# Reshaping a minibinder against a tRNA methyltransferase

The target was a putative tRNA (cytidine(34)-2'-O)-methyltransferase from Bacillota. The site consisted mostly of loops, with contributions from two helical stretches.

Target sequence: MLNIVLVNPEIPQNTGNIARTCAATGAKLHLIKPLGFELSDKYLKRAGLDYWHLMTYEVHENWEDFLSKNPGACLHYATTKAPHAYCEVAYGPDDYIVFGRETKGLDEDLLARNYDRCIRIPMRHDARSLNLSNSVAIVLYEALRQQDFPGLEAQGRLHHTRPEGPEWKDYV

Starting minibinder, 78 residues: VSLFPDEPSDEYAEALADAMRDTLDDADEIVEYFEMVGRSPRQARRVLRRMLRATRRDPRLRELRRRMRRAERRLARQ

Here is the predicted structure of the unmutated complex.
């Protein structure tokens, strides 16, 4: 099971979008306090997160609490300051992908201590940082791709329209 | 402990405005944000006015400022 870790998330709409992505993929969501918002029954109902009862998630009091409960975790730190593109890294089936707060990202001292474990999404030189929920989806789906989308439906069909294309199959 | 400062700096207000621009598409979502972070309408209006002031010179945030002004007006009716 892949793990998404949000350190001090500030905008609840981003966390809600990430929670839906985790629910849809079977990833576990970790939230590291302090949060910029309260997790209450009102929040869960308001966000329309029916998935909270189906979703695997855990709230941690701080970073040290997270580490103590997850000994031996393989961690990847998402930051625009990273020396590696996210797609150059091999992801194990139980790895942790760590994202920072919307206004500041991850603490630079933490990144410096773990710099070879830092990953970035390639962007144009003058681009602003991506939305947190988009960044999570991009990196999570690369990790899932490397695992061959375990337990995920990879094929669909048209409901009301026949697909157009080469007539190859008409000869069989 | 809340990460949301009672007296946000100009730097925090600009960072928050930038993060909001791509997440909160209209005034209703901005109002909902402040509800979800536990701010009263009065507190939310005070923060919005601070953010409007802090971002007044950034042309990239012009559309966000329009959404923030609409949200501030809606909160005034609560």
């Amino acid at each position: 099971m892949l793990n998404i870790v949000l350190v001090n998330p500030e905008i609840p709409q981003n966390t809600g979008n990430i929670a839906r992505t985790c629910a849809a993929t079977g990833a576990k969501l970790h939230l590291i306090k302090p949060l910029g918002f309260e997790l209450s029954d009102k929040y869960l109902k308001r966000a329309g997160l029916d998935y909270w009862h189906l979703m695997t998630y855990e709230v941690h009091e701080n970073w040290e609490d997270f580490l103590s409960k997850n000994p031996g975790a393989c961690l990847h730190y998402a930051t625009t300051k990273a020396p590696h593109a996210y797609c150059e890294v091999a992801y194990g089936p139980d790895d942790y992908i760590v994202f920072g707060r919307e206004t500041k990202g991850l603490d630079e001292d933490l990144l410096a201590r773990n710099y070879d474990r830092c990953i970035r999404i390639p962007m144009r030189h003058d681009a602003r940082s991506l939305n947190l929920s988009n960044s999570v989806a991009i990196v999570l789906y690369e990790a899932l791709r490397q695992q061959d989308f375990p337990g995920l439906e990879a094929q669909g069909r048209l409901h009301h329209t026949r697909p157009e294309g080469p007539e190859w199959k008409d000869y069989v | 402990v809340s990460l949301f400062p009672d007296e946000p700096s100009d730097e925090y207000a600009e960072a928050l405005a930038d993060a909001m621009r791509d997440t909160l598409d209209d005034a209703d979502e901005i109002v909902e944000y402040f509800e979800m972070v536990g701010r009263s309408p009065r507190q939310a209006r005070r923060v919005l006015r601070r953010m409007l002031r802090a971002t007044r010179r950034d042309p990239r945030l012009r559309e966000l400022r329009r959404r923030m002004r609409r949200a501030e007006r809606r909160l005034a009716r609560q």

On the target, Ile11, Pro12, Gln13 and Asn14 offered nonpolar surface beside hydrogen-bonding amides. The site also took in the Pro34 to Glu38 loop, a helix bearing Tyr43 and Arg46, and loops around Thr103 and Arg128.

All structures and binding effects here, however plausible, were computed rather than measured. Each step was made on the best design so far, the baseline, and compared with it. Every replacement was in the binder.

## 1. Tyr12Arg and Met36Glu

Tyr12, in the binder's first helix, lay against target Thr103, and Met36, in its second, against target Pro12 and Tyr43. Replacing both was predicted to impair binding, so the baseline stood. Glu36 formed a salt bridge with target Arg46 but left Tyr43, while Arg12 found no steady partner and binder Leu16 lost Thr103. The lost packing may have outweighed the new bridge.

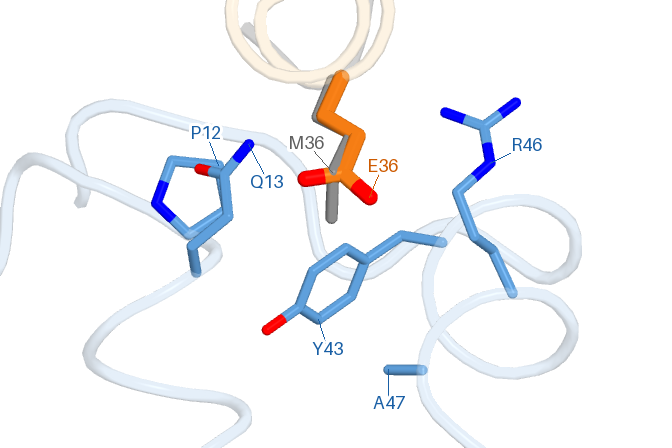
Met36Glu with target Pro12, Tyr43 and Arg46, the old side chain gray, the new one orange and the target's residues blue. These views use one predicted model apiece and draw its polar contacts as dashes; the text follows the consensus of the predictions, so the two can differ.

## 2. Glu32Asp and Met36His

In the second helix, Glu32 paired with target Arg46, a turn away from Met36 on Pro12 and Tyr43. These replacements brought a large predicted loss and were dropped. The model could not place the variant reliably, leaving no contacts to explain why.

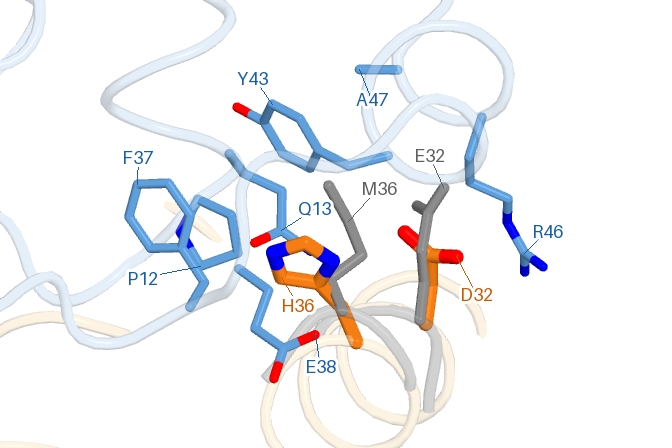
Glu32Asp and Met36His laid onto the baseline pose, near target Pro12, Tyr43 and Arg46.

## 3. Met36Glu

This time the methionine covering target Pro12 and Tyr43 became glutamate alone. The change was computed to be strongly unfavorable and was not kept. No dependable pose emerged, so the structural cause remained unclear.

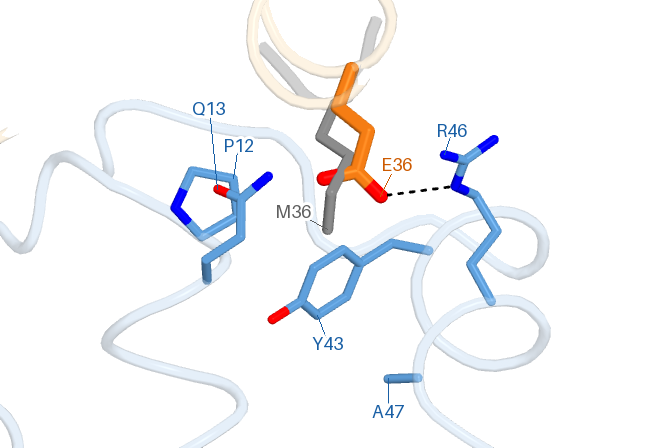
Met36Glu beside target Pro12, Tyr43 and Arg46.

## 4. Arg21Gln and Leu24Val

Arg21, in the first helix, sat near the like charge of target Arg128, and Leu24, in the following loop, touched target Gln13. By the model, the variant was less likely to bind, and it was set aside. Gln21 only grazed Arg128, Val24 had no steady contact, and binder Glu32 lost its salt bridge. Any relief from repulsion apparently failed to cover those losses.

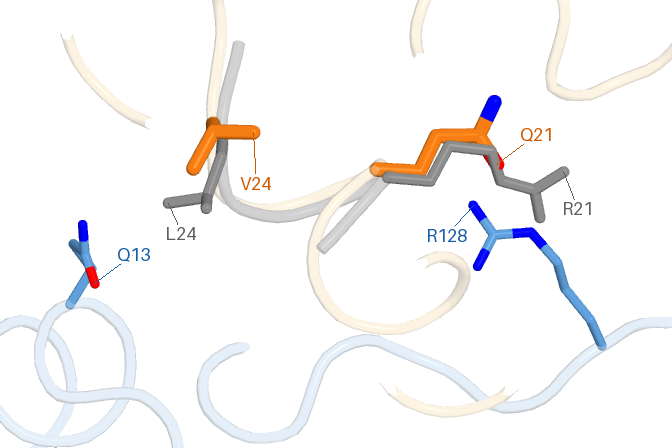
Arg21Gln and Leu24Val with target Gln13 and Arg128.

## 5. Thr23Ser and Met36Glu

Thr23, ending the first helix, rested on target Gln13 and Asn14 and hydrogen-bonded to Asn14 and Asn131; Met36 still covered Pro12 and Tyr43. The pair gave a predicted gain and became the baseline.

Ser23 kept the Asn14 bond and touched target Ile11, while the backbone of binder Asp22 took up Asn131. Glu36 bridged to Arg46 while retaining both packing partners. Since Met36Glu alone had fared badly, the smaller serine probably let the binder settle in a way that accommodated the glutamate.

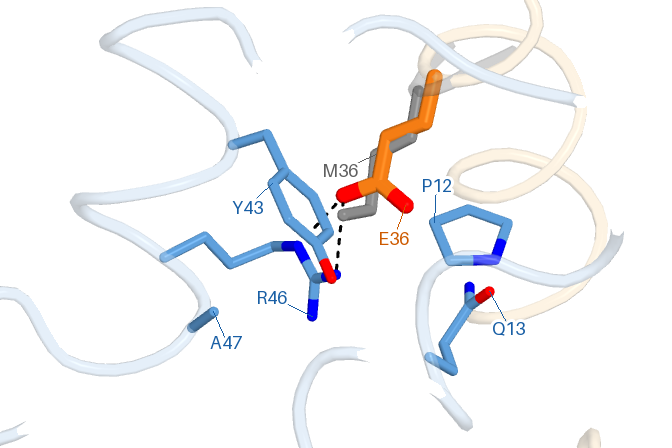
Met36Glu among target Pro12, Gln13, Tyr43 and Arg46.

## 6. Glu29Gln and Glu36Arg

Two acids in the second helix were replaced: Glu29, linked to target Gln13 by a backbone hydrogen bond, and Glu36, the partner of Arg46. A large predicted loss left the baseline in place. The pose was too uncertain to read, though repulsion between binder Arg36 and target Arg46 was a plausible contributor.

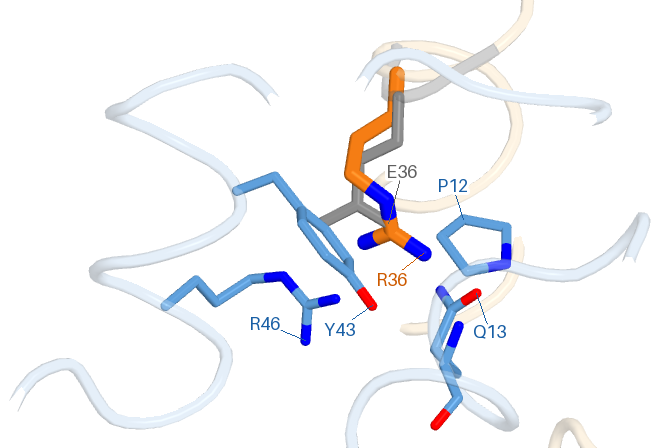
Glu36Arg laid onto the baseline pose, with target Pro12, Tyr43 and Arg46.

## 7. Leu3Tyr and Ser23Val

Leu3, in the binder's N-terminal loop, nestled among target Asn8, Pro34, Leu35 and Gly36, while Ser23 met Ile11 and Asn14. The replacements were computed to be unfavorable and were discarded. Tyr3 packed only against Pro34, with a main-chain hydrogen bond to Leu35. Val23 touched Gln13 and Asn14 but had no hydroxyl to offer, and the backbone bonds to Asn131 and Gln13 disappeared. Either replacement could have been responsible.

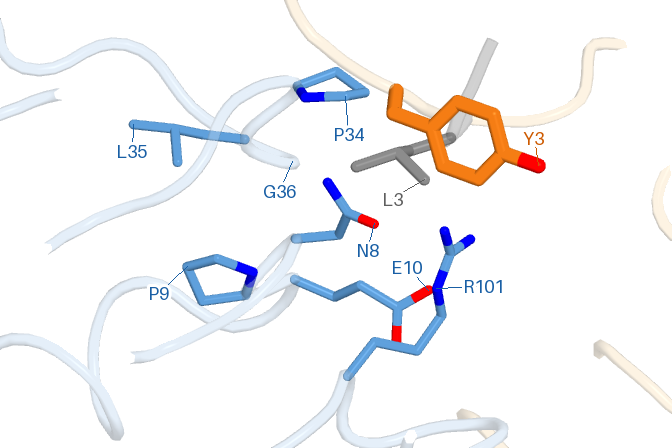
Leu3Tyr with target Asn8, Pro34, Leu35 and Gly36.

## 8. Met20Phe

Met20, in the first helix, only brushed target Ile11. Phenylalanine was predicted to improve binding and was carried forward. It too just grazed Ile11, and binder Leu3 lost Gly36, so the contacts did not explain the gain.

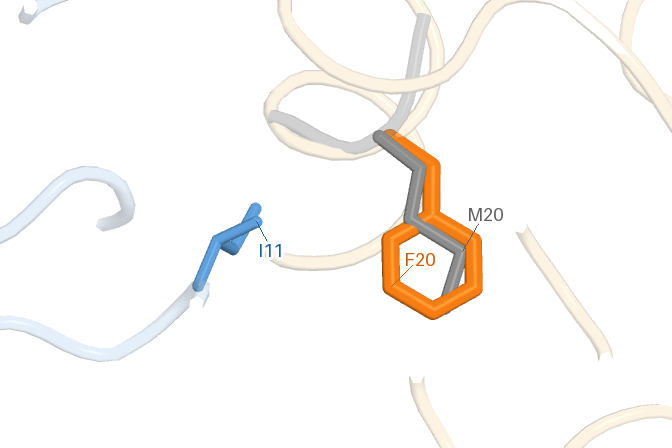
Met20Phe near target Ile11.

## 9. Val37Ala

Val37, in the second helix, leaned on target Pro12. Trimming it left predicted binding essentially unchanged, and the baseline kept valine. Ala37 skimmed target Gly36 and Phe37, while binder Glu36 gained a main-chain hydrogen bond with target Glu38. That bond may have offset the lost packing.

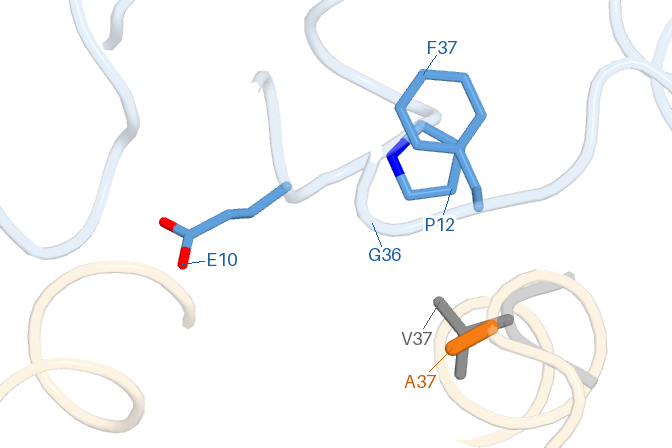
Val37Ala with target Pro12, Gly36 and Phe37.

## 10. Glu32Leu and Val37Ala

The same trim beside Pro12 was combined with replacement of Glu32, which both lay against target Arg46 and paired with its charge. This variant was more likely to bind, by the model, and both replacements were kept. Leu32 still rested on Arg46, and the main-chain bond to Glu38 reappeared. With Val37Ala neutral alone, leucine seemed to make the difference, perhaps by covering the arginine's aliphatic stem while Glu36 met its charge.

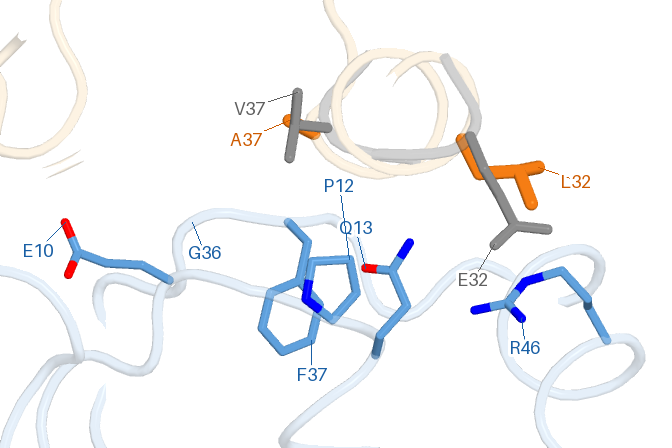
Glu32Leu and Val37Ala with target Pro12, Phe37 and Arg46.

## 11. Glu36Arg

Glu36 now engaged target Pro12, Tyr43, Arg46 and the Glu38 backbone. Reversing its charge was predicted to impair binding severely, and glutamate stayed. Arg36 preserved the packing and the backbone bond but not the salt bridge, which pointed to the positive charge beside Arg46 as the problem.

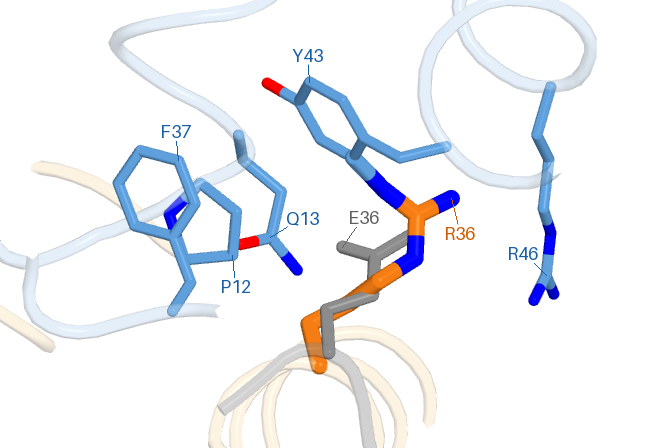
Glu36Arg beside target Pro12, Tyr43 and Arg46.

## 12. Phe4Arg and Asp18Asn

Phe4, in the N-terminal loop, lay on target Glu10, Leu35 and Gly36; Asp18, in the first helix, by now had no steady partner. Computed to be favorable, the pair entered the baseline. Arg4 kept Gly36 and formed a salt bridge with target Glu38, while Asn18 remained unengaged. The bridge was a plausible reason, although neither replacement was tried alone.

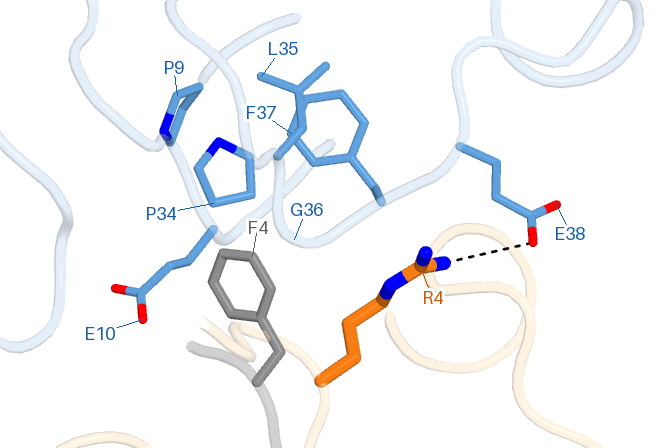
Phe4Arg with target Glu10, Leu35, Gly36 and Glu38.

## 13. Leu3Tyr and Glu29Gln

Leu3 again touched target Asn8 and Pro34 through Gly36, and Glu29 held its backbone bond to Gln13. The result was a predicted loss, and neither replacement was retained. Gln29 preserved that bond, but Tyr3 kept only Pro34 and neighboring Arg4 lost its salt bridge. The ring may have been too bulky for the leucine's niche.

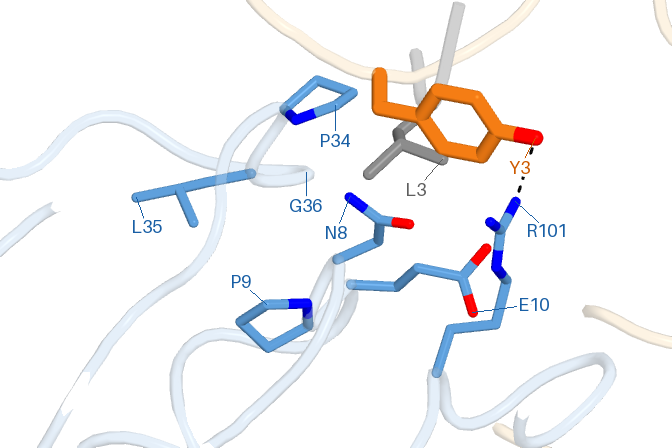
Leu3Tyr among target Asn8, Pro34, Leu35 and Gly36.

## 14. Leu3Val and Arg4Gln

Here the same leucine was shortened, and Arg4, which met target Gly36 and Glu38, was made neutral. The model rated the variant less likely to bind, so the baseline held. Val3 reached only Pro34, and Gln4 scarcely met Glu10 and Gly36. Reduced packing and the missing salt bridge could each have loosened the loop.

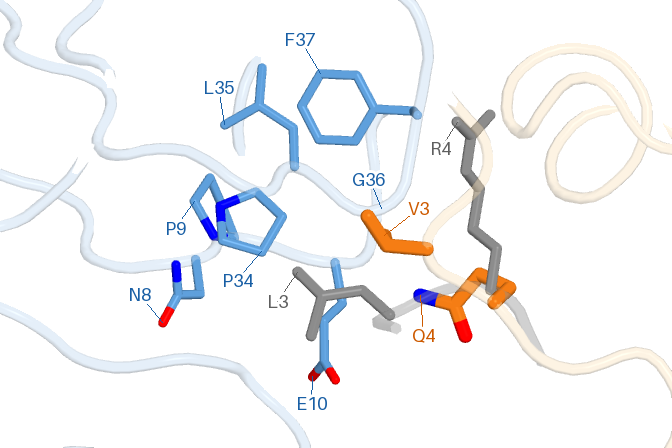
Leu3Val and Arg4Gln with target Glu10, Pro34 and Gly36.

## 15. Tyr33Asp and Glu36Asp

Tyr33, in the second helix, covered target Ile11 and Pro12, while Glu36 reached across Pro12 and Tyr43 to Arg46. Aspartate at both positions was computed to be highly unfavorable and was rejected. There was no trustworthy pose, but a charge facing nonpolar surface and a shorter reach toward Arg46 were both possible causes.

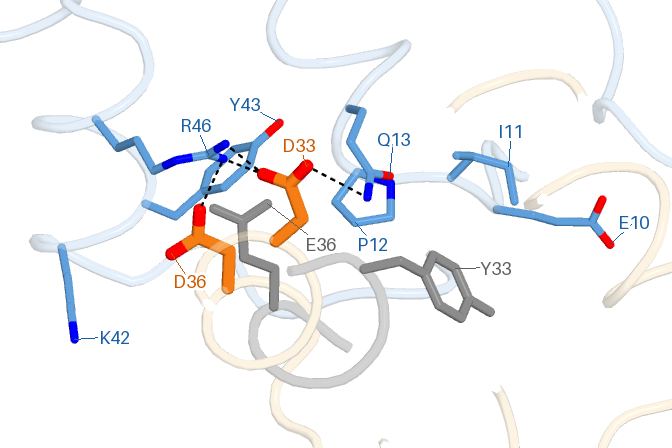
Tyr33Asp and Glu36Asp with target Ile11, Pro12, Tyr43 and Arg46.

## 16. Tyr33Met and Glu36Arg

The ring on target Ile11 and Pro12 now became methionine, and the acid paired with Arg46 became arginine. The predicted loss was large, and the baseline was unchanged. Met33 held only Pro12, Arg36 lacked the salt bridge, and binder Leu3 lost most of its packing. Binder Glu35 picked up Arg46, apparently without compensating. Judging by step 11, the charge reversal alone could have accounted for the loss.

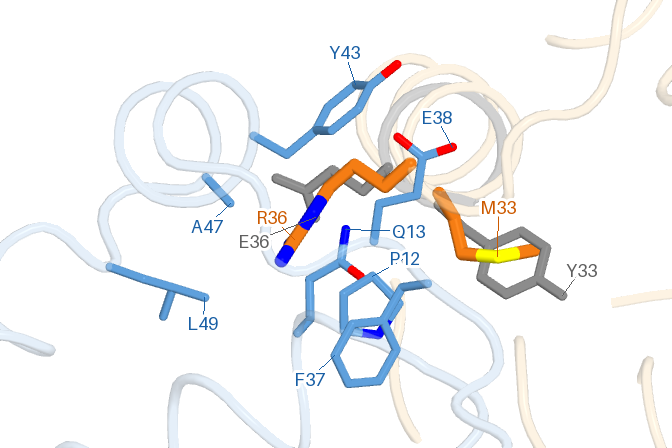
Tyr33Met and Glu36Arg with target Pro12, Glu38 and Tyr43.

## 17. Ala15Arg

Ala15, in the first helix, sat against target Thr103. Arginine was predicted to impair binding and was not adopted. It touched target Thr103 and Lys104 and hydrogen-bonded to the Thr103 backbone, so the contacts gave no clear explanation. Confining a long, positive side chain beside a lysine may have been costly.

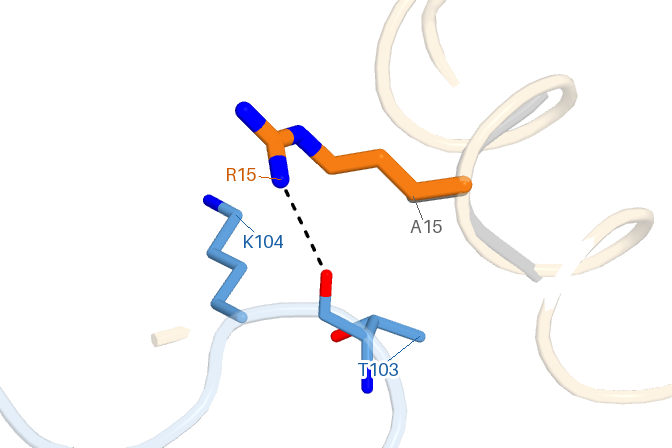
Ala15Arg with target Thr103 and Lys104.

## The final design and the target's preferences

The best design came from step 12 and carried Phe4Arg, Asp18Asn, Met20Phe, Thr23Ser, Glu32Leu, Met36Glu and Val37Ala. By the model, it was far more likely to bind than the start, and its interface was confidently predicted.

Final sequence: VSLRPDEPSDEYAEALANAFRDSLDDADEIVLYFEEAGRSPRQARRVLRRMLRATRRDPRLRELRRRMRRAERRLARQ

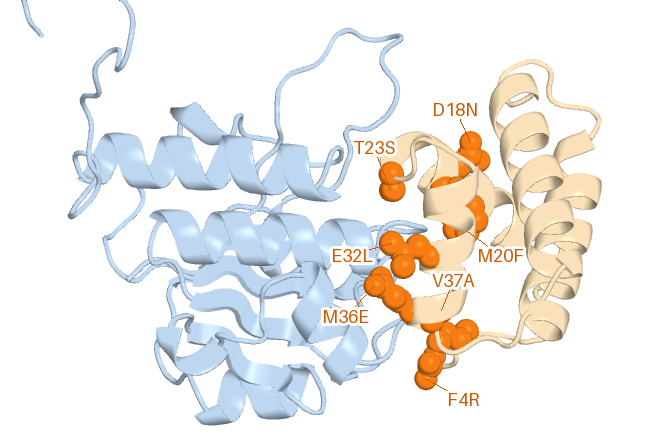
The final complex, with the target pale blue, the binder pale orange and side chains differing from the start as orange spheres.

In the binder's second helix, the predictions favored glutamate at position 36, long enough to lie on target Pro12 and Tyr43 while pairing with Arg46, provided serine occupied position 23 and bonded to Asn14. They also favored leucine at 32 against Arg46, with alanine tolerated at 37. Tyr33 covered target Ile11 and Pro12, though its contribution was never isolated.

In the N-terminal loop, the favored combination was leucine at 3 against target Pro34 to Gly36 and arginine at 4 facing Glu38. In the first helix, the model preferred alanine to arginine at 15, beside Thr103, and phenylalanine at 20 for reasons the contacts left open.

The clearest thing to avoid was a positive charge at binder position 36. Variants with a larger or smaller side chain at 3, valine at 23, or no ring at 33 also gave predicted losses, though always alongside a second replacement.